The target is the pilus assembly protein PilZ from Sphingomonadaceae.

Target sequence: MSIASALGFRSRPDARQGGSRTRVLLQASLLANGRPMRVHLLDLSGSGALGHGDDPPQPGEIVWLVCKGSEILARTAWVRGNRFGLAFDTALPSAKLGPLLSEGRRALEAGGQTPAFA

Starting minibinder: SPEVERLRAEIRRLLEEGQAAYDAGEFDPEERRRFEMLVEFARRNAGKEKNFEDDPELYELMLRSMRRHLEELLREMRERLAAEQQ

The two are predicted to dock like this:
Amino acid sequence: MSIASALGFRSRPDARQGGSRTRVLLQASLLANGRPMRVHLLDLSGSGALGHGDDPPQPGEIVWLVCKGSEILARTAWVRGNRFGLAFDTALPSAKLGPLLSEGRRALEAGGQTPAFA
Amino acid sequence: SPEVERLRAEIRRLLEEGQAAYDAGEFDPEERRRFEMLVEFARRNAGKEKNFEDDPELYELMLRSMRRHLEELLREMRERLAAEQQ
Repeated sequence: MSIASALGFRSRPDARQGGSRTRVLLQASLLANGRPMRVHLLDLSGSGALGHGDDPPQPGEIVWLVCKGSEILARTAWVRGNRFGLAFDTALPSAKLGPLLSEGRRALEAGGQTPAFA
Repeated sequence: SPEVERLRAEIRRLLEEGQAAYDAGEFDPEERRRFEMLVEFARRNAGKEKNFEDDPELYELMLRSMRRHLEELLREMRERLAAEQQ
């Protein structure tokens, strides 16, 4: 049972395999190797995130993701062009994840299109 | 600033305590992985405070978050070990 309605699922064959990923648009800061970087989160789950930025981290790099009052330790799982995947050190509890999803969905629905083809 | 120096000193002490626990094999596998990530992050960010000149509050937030993660990790380890000794 895949969800085939969202643009973000075209590059993934089954939302079930990717966990409970939700398309969002969230501004965030990524702290890696002593350098703050501005990024956007394009999807988010309790275990990870898809990010986009002009200066992405390196694969394998440990990063500190700062987003809407949450500070999340993560490892960079992969980098492709201006996109990257983060695997969170510890799954986010519902109390942290819920507000991030609500804010990110609101931003996406308010007409802020993600750079889904970028 | 005095708060940043206090946070750095606290983080150093926590890393030293964590390293001792790591060397003694006191972490379980998940705790060990978390500690290894925190050490790697701390090492890669050493000496980089100047990169945050335009956002010193972000630097302080990073330090507070690192201290909190180390404190939680060590507390969790100690509680687990105490329970195993009961």

All structures and binding effects here are computed predictions that have not been tested experimentally.

## Variant 1: R44->Q/L61->M

Binder R44, in helix 2, grazed target N33 and G34, while L61, in helix 3, rested against target E71. The predicted outcome was no real change in binding, so the starting design remained the baseline. Q44 made only glancing contacts, and M61 added target V66 without evident benefit.

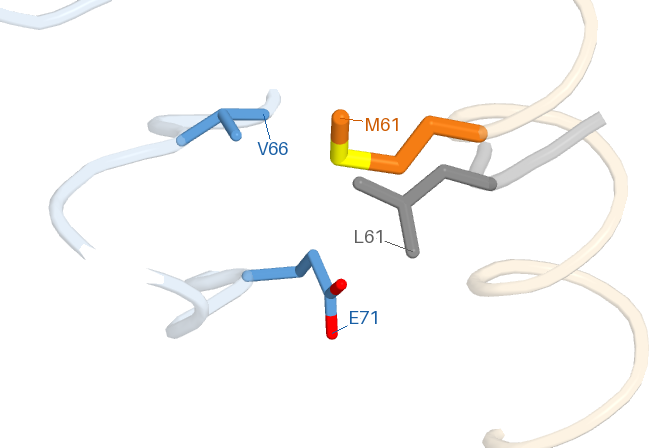
L61->M beside target V66 and E71, with the old side chain gray, the new one orange and target residues blue. Each close-up shows one of several predicted models, with close polar atoms joined by dashes; some don't hold up in repeat predictions, and the text doesn't count them.

## Variant 2: M66->I

M66, in binder helix 3, only brushed target W64. The binder with M66->I was predicted to bind far more avidly, and it became the baseline. I66 packed against W64, suggesting that the shorter, branched side chain seated its hydrophobic surface better on the indole ring.

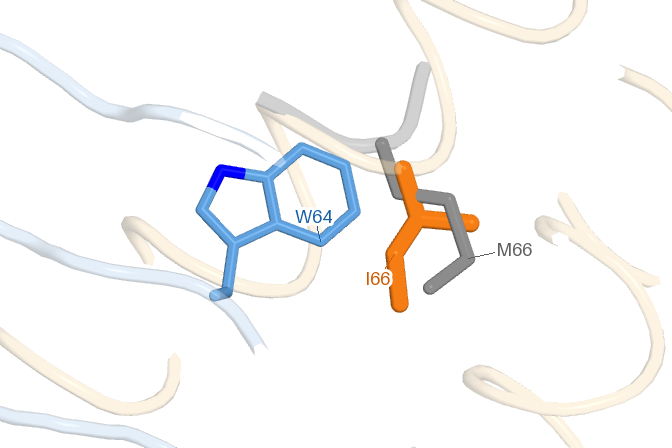
M66->I beside target W64.

## Variant 3: F41->M/S65->N

Binder F41, in helix 2, covered target L31, I62, V63 and W64. S65, in helix 3, touched target W64 and hydrogen-bonded to E71. With both changes, the modeled complex formed far less readily. No reliable pose emerged, so the loss of a flat ring on a hydrophobic patch is only one possible cause.

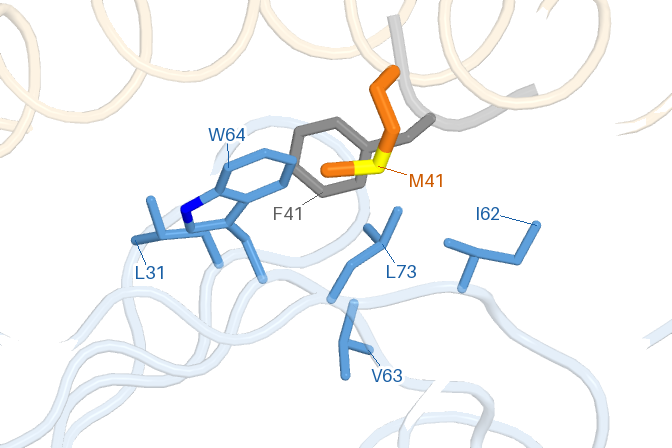
F41->M with target L31, I62, V63, W64 and L73.

## Variant 4: F52->A/I66->D

Binder loop residue F52 lay against target L31 and P36, and binder I66 against target W64. For this pair, binding was expected to fall sharply. The binder could not be placed with confidence. Either change could be responsible, since one removed a large nonpolar group and the other put a charge at a hydrophobic contact.

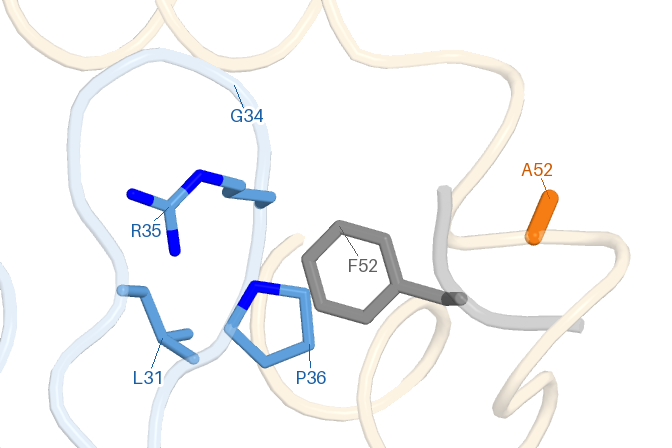
F52->A overlaid on the baseline pose, with target L31, G34, R35 and P36.

## Variant 5: R34->K/N51->Y

Binder R34, in helix 2, skimmed target D89. In the loop, N51 touched target G34 and R35 and hydrogen-bonded to the G34 backbone. Versus the baseline, the variant was predicted to bind far worse. K34 gained packing on target D89 and a hydrogen bond to T90, but Y51 only grazed target G34 and P36. Losing the backbone bond may have outweighed those gains.

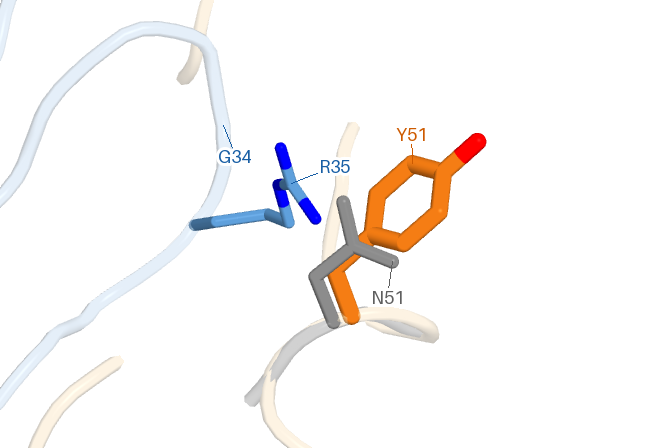
N51->Y beside target G34 and R35.

## Variant 6: L58->A

L58, in binder helix 3, contacted target L31, P36 and V66. The prediction for L58->A: a much worse binder. Alanine hardly reached L31 and probably left a gap over this nonpolar patch. New contacts elsewhere, including a salt bridge from binder R34 to target D89, did not compensate.

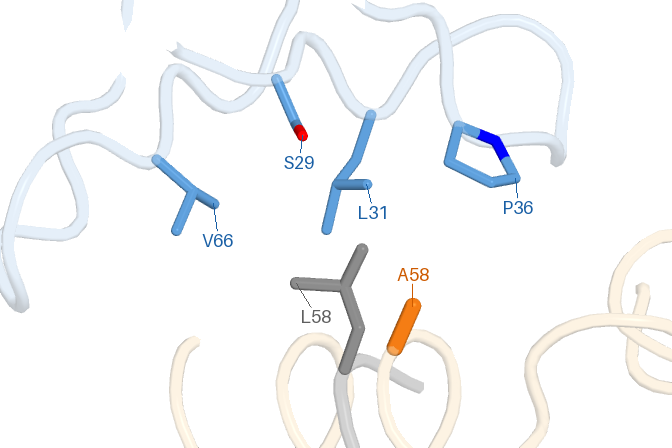
L58->A with target S29, L31, P36 and V66.

## Variant 7: K48->A

K48, in the binder loop, leaned on target G34. The computed outcome of K48->A was a large loss of binding. A48 still touched G34, so the contacts do not explain the result.

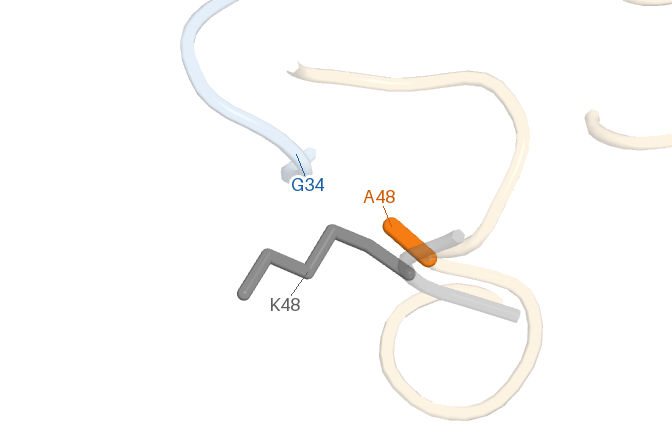
K48->A beside target G34.

## Variant 8: R44->K/L61->A

In the baseline model, binder R44 formed a salt bridge with target E61, and binder L61 touched target E71. The variant was expected to bind much less avidly. Both new side chains made only marginal contact. The interface also shifted, gaining a few contacts but separating binder L38 from target W64 and binder L58 from target V66. The lost salt bridge, the reduced packing or both could be the cause.

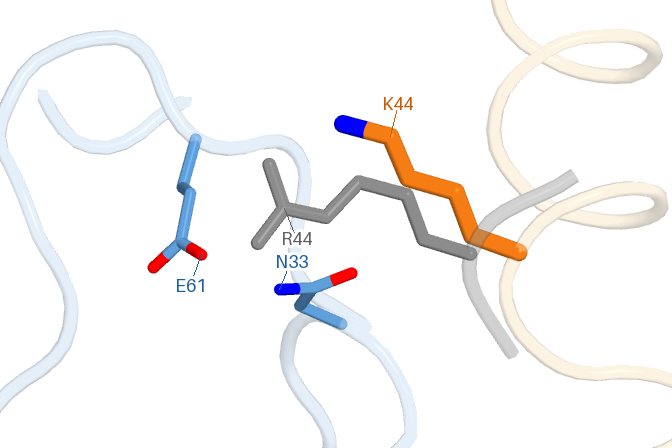
R44->K with target N33 and E61.

## Variant 9: E40->A/N45->Q

In binder helix 2, E40 sat against target I62, and N45 hydrogen-bonded to the backbone of target G34. After these changes, the complex was predicted to form far less readily. The pose was uncertain. Glutamine may be too long to keep the backbone bond, although trimming E40 could have mattered as much.

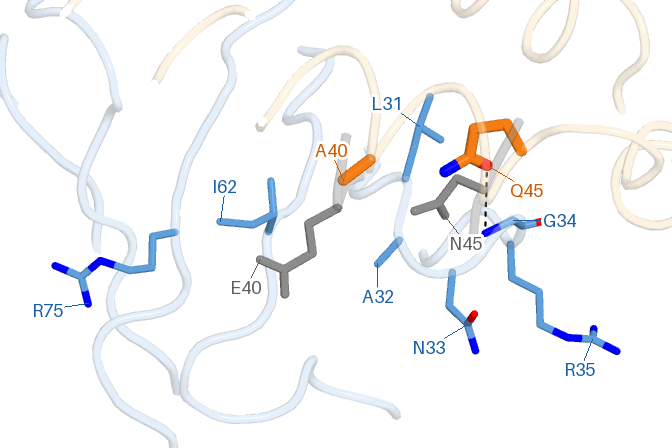
E40->A/N45->Q with target L31 through R35, I62 and R75.

## Variant 10: L38->H/S65->A

Binder L38, in helix 2, contacted target W64 and L73, while S65 touched target W64 and hydrogen-bonded to E71. Here the model expected binding to drop steeply. H38 kept only L73, and A65 kept its packing but lost the hydrogen bond. Binder I66 also left target W64, and binder L61 left target E71. Poorer coverage of these two residues plausibly outweighed a new salt bridge between binder D55 and target R38.

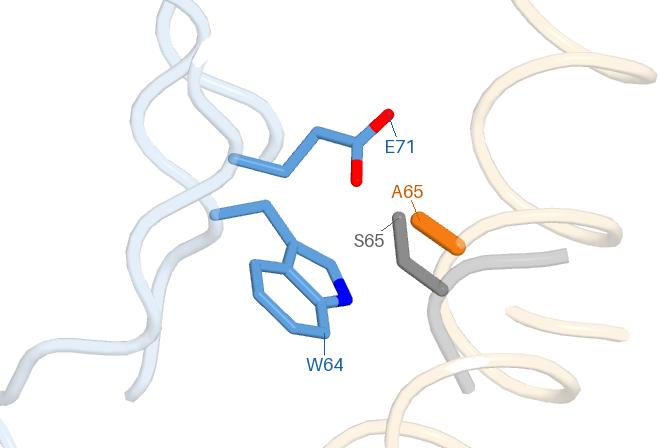
S65->A beside target W64 and E71.

## Variant 11: F41->Y/E57->A

Binder F41 sat on target L31, I62, V63 and W64, whereas E57, in helix 3, had no stable contact with the target. Versus the baseline, the pair was predicted to bind better, and both changes were carried forward. Y41 hydrogen-bonded to the L31 backbone and kept the other three contacts, while A57 made no lasting contact. Binder L61 gained target V66, and binder F52 lost target L31. The new hydrogen bond may have helped, but its effect cannot be separated from removing the charge at 57.

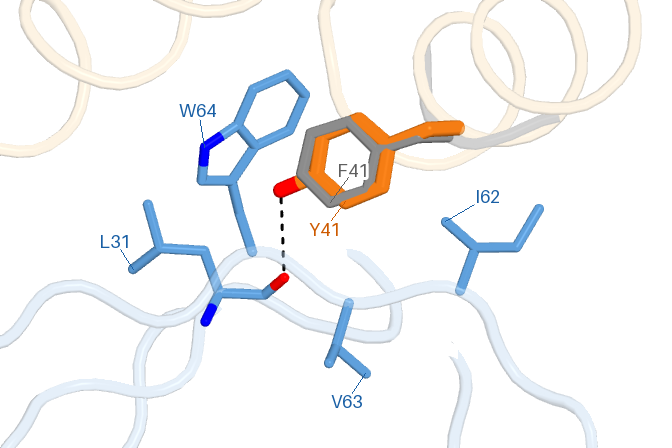
F41->Y with target L31, I62, V63 and W64.

## Variant 12: R33->L

R33, in binder helix 2, formed a salt bridge with target D89. R33->L gave a far worse binder in the prediction. L33 merely brushed target R10, and although binder L58 regained target P36, leaving D89 without its polar partner probably cost more.

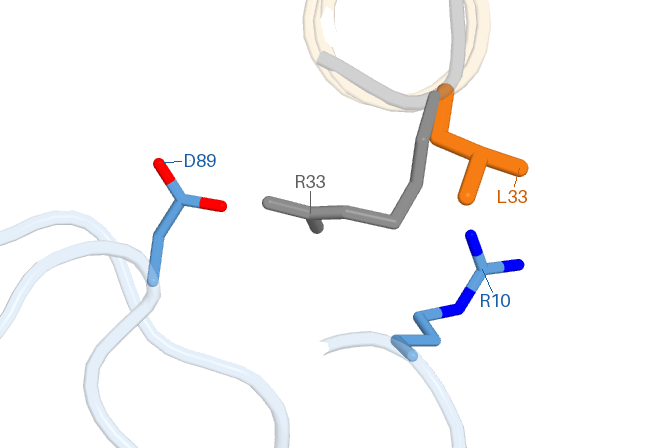
R33->L with target R10 and D89.

## Variant 13: R44->A/L58->F

Binder R44 now only grazed target G34, and binder L58 packed against target L31 and V66. The modeled outcome was a large loss of binding. There was no trustworthy pose to inspect. Phenylalanine may have been too bulky for a site where alanine seemed too small, but the change at 44 could also have contributed.

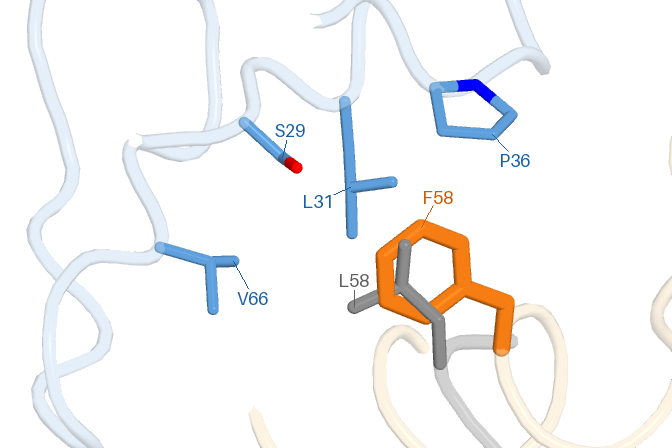
L58->F with target S29, L31, P36 and V66.

## Variant 14: N45->L/L61->I

Binder N45 hydrogen-bonded to the backbone of target N33 and G34, and binder L61 contacted target V66 and E71. This variant was predicted to bind far less avidly than the baseline. Its placement was unresolved. A leucine side chain cannot make those hydrogen bonds, which is a plausible cause, though branching at 61 may also have disturbed packing.

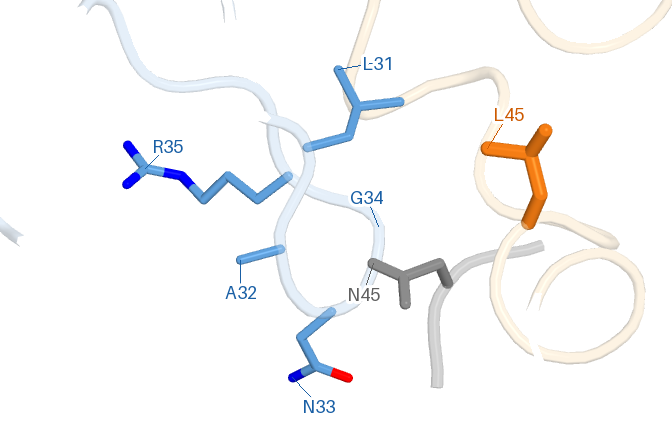
N45->L with target L31 through R35.

## Variant 15: L38->F

Binder L38 rested on target W64. Upon L38->F, the computed complex formed much less readily. F38 touched both target W64 and L73, and other contacts appeared nearby, but binder I66 lost W64. The same loss accompanied histidine at 38, so a ring here may interfere with how the two helices share the tryptophan.

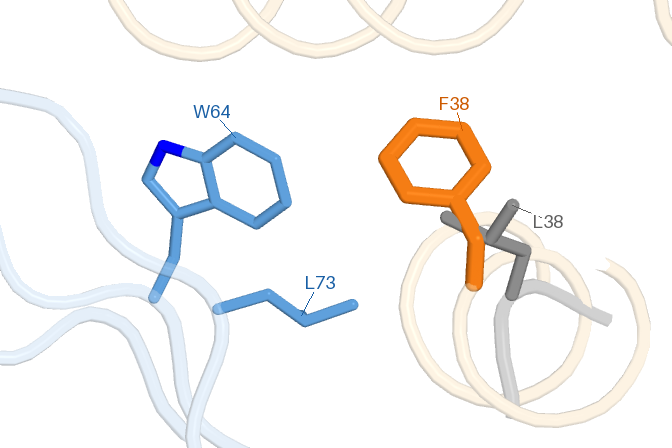
L38->F beside target W64 and L73.

## Variant 16: F52->L

In this baseline, binder F52 lay against target R35 and P36. For F52->L, predicted binding fell markedly. No dependable pose was found. Since leucine is also hydrophobic, the loop probably needs the size or flat shape of the ring, which would fit the alanine variant too.

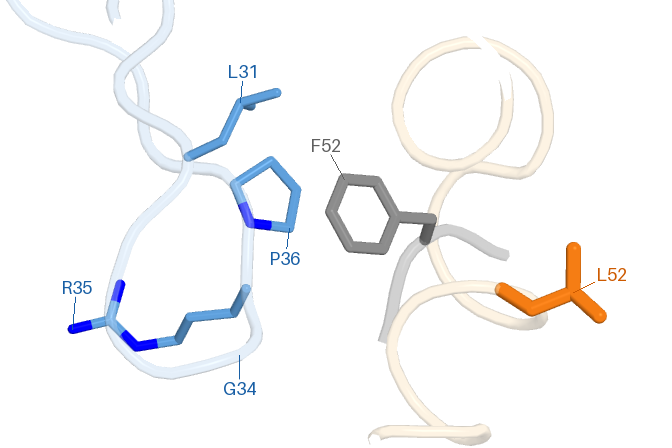
F52->L overlaid on the baseline pose, with target L31, G34, R35 and P36.

## Variant 17: Y41->F/H69->Y

Binder Y41 hydrogen-bonded to the target L31 backbone and covered I62, V63 and W64. H69, in helix 3, touched only target W64. Versus the baseline, the pair bound better in the model, and both changes were kept.

F41 gave up the hydrogen bond but packed on all four residues plus target L73. Y69 spanned target W64, L73 and D89 and hydrogen-bonded to D89. Binder F52 and L58 regained target L31 and P36, respectively, while binder R33 lost its salt bridge, S65 its hydrogen bond and L61 its contact with target V66. The longer reach of Y69 is a likely contributor, although it was not tested alone.

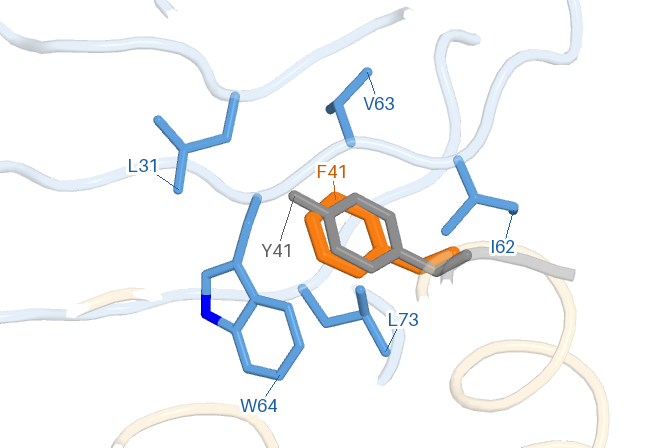
Y41->F with target L31, I62, V63, W64 and L73.

## Variant 18: R33->K/R68->K

Binder R33 hydrogen-bonded to the backbone of target D89, and R68, in helix 3, formed a salt bridge with target E71. The prediction for the two lysines: about the same binding, so the baseline stayed. Neither kept a steady target contact, suggesting that both arginine interactions were dispensable here. The contrast with R33->L may reflect the retained positive charge, or binder Y69 now partnering D89.

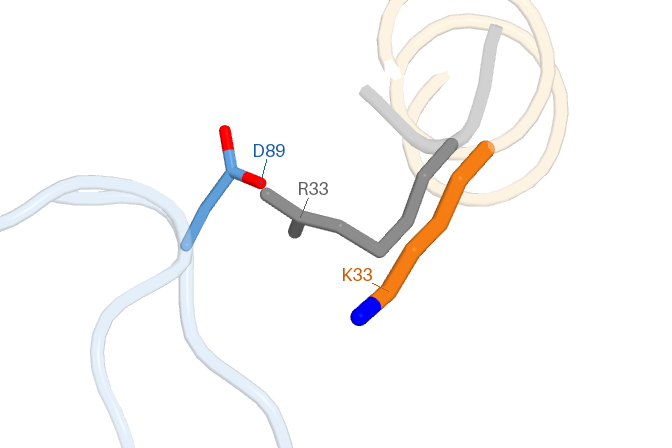
R33->K beside target D89.

## What the predictions favor

The best design carried E57->A/M66->I/H69->Y, with position 41 back at phenylalanine. It was predicted to bind far better than the start, with a confidently modeled interface.

Final sequence: SPEVERLRAEIRRLLEEGQAAYDAGEFDPEERRRFEMLVEFARRNAGKEKNFEDDPALYELMLRSIRRYLEELLREMRERLAAEQQ

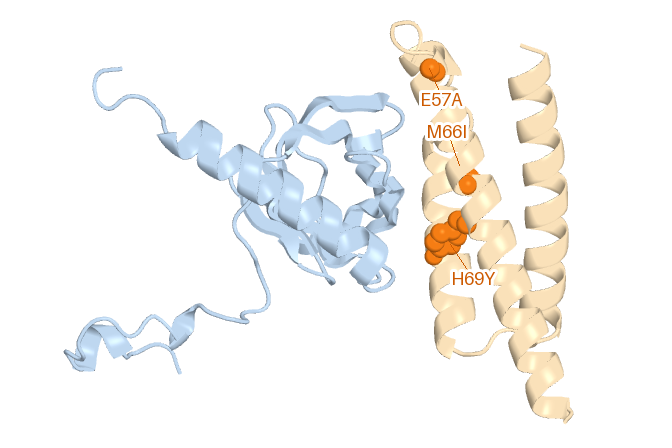
The final complex, with the target pale blue, the binder pale orange and side chains that differ from the start as orange spheres.

The predictions favor close hydrophobic coverage of the target's strands, especially around W64. On the binder, that means an aromatic ring at 41, leucine at 38 and isoleucine at 66, the only change shown to improve predicted binding by itself. Tyrosine at 69 appears to extend the coverage to target L73 and D89. Over target L31 and P36, the models prefer binder F52 and L58.

At the edges, they favor keeping binder N45 and N51, which hydrogen-bond to the backbone of target G34, although each was changed only as part of a pair. They also favor lysine at 48 and a positive residue at 33. Binder Q44, M61 and K68 were tolerated in the pairs tried.

The changes to avoid, by these predictions, are shrinking binder K48, F52 or L58, putting a ring at 38 and making 33 hydrophobic. Extra contacts alone did not ensure better predicted binding, particularly when they came at the expense of binder I66 packing against target W64.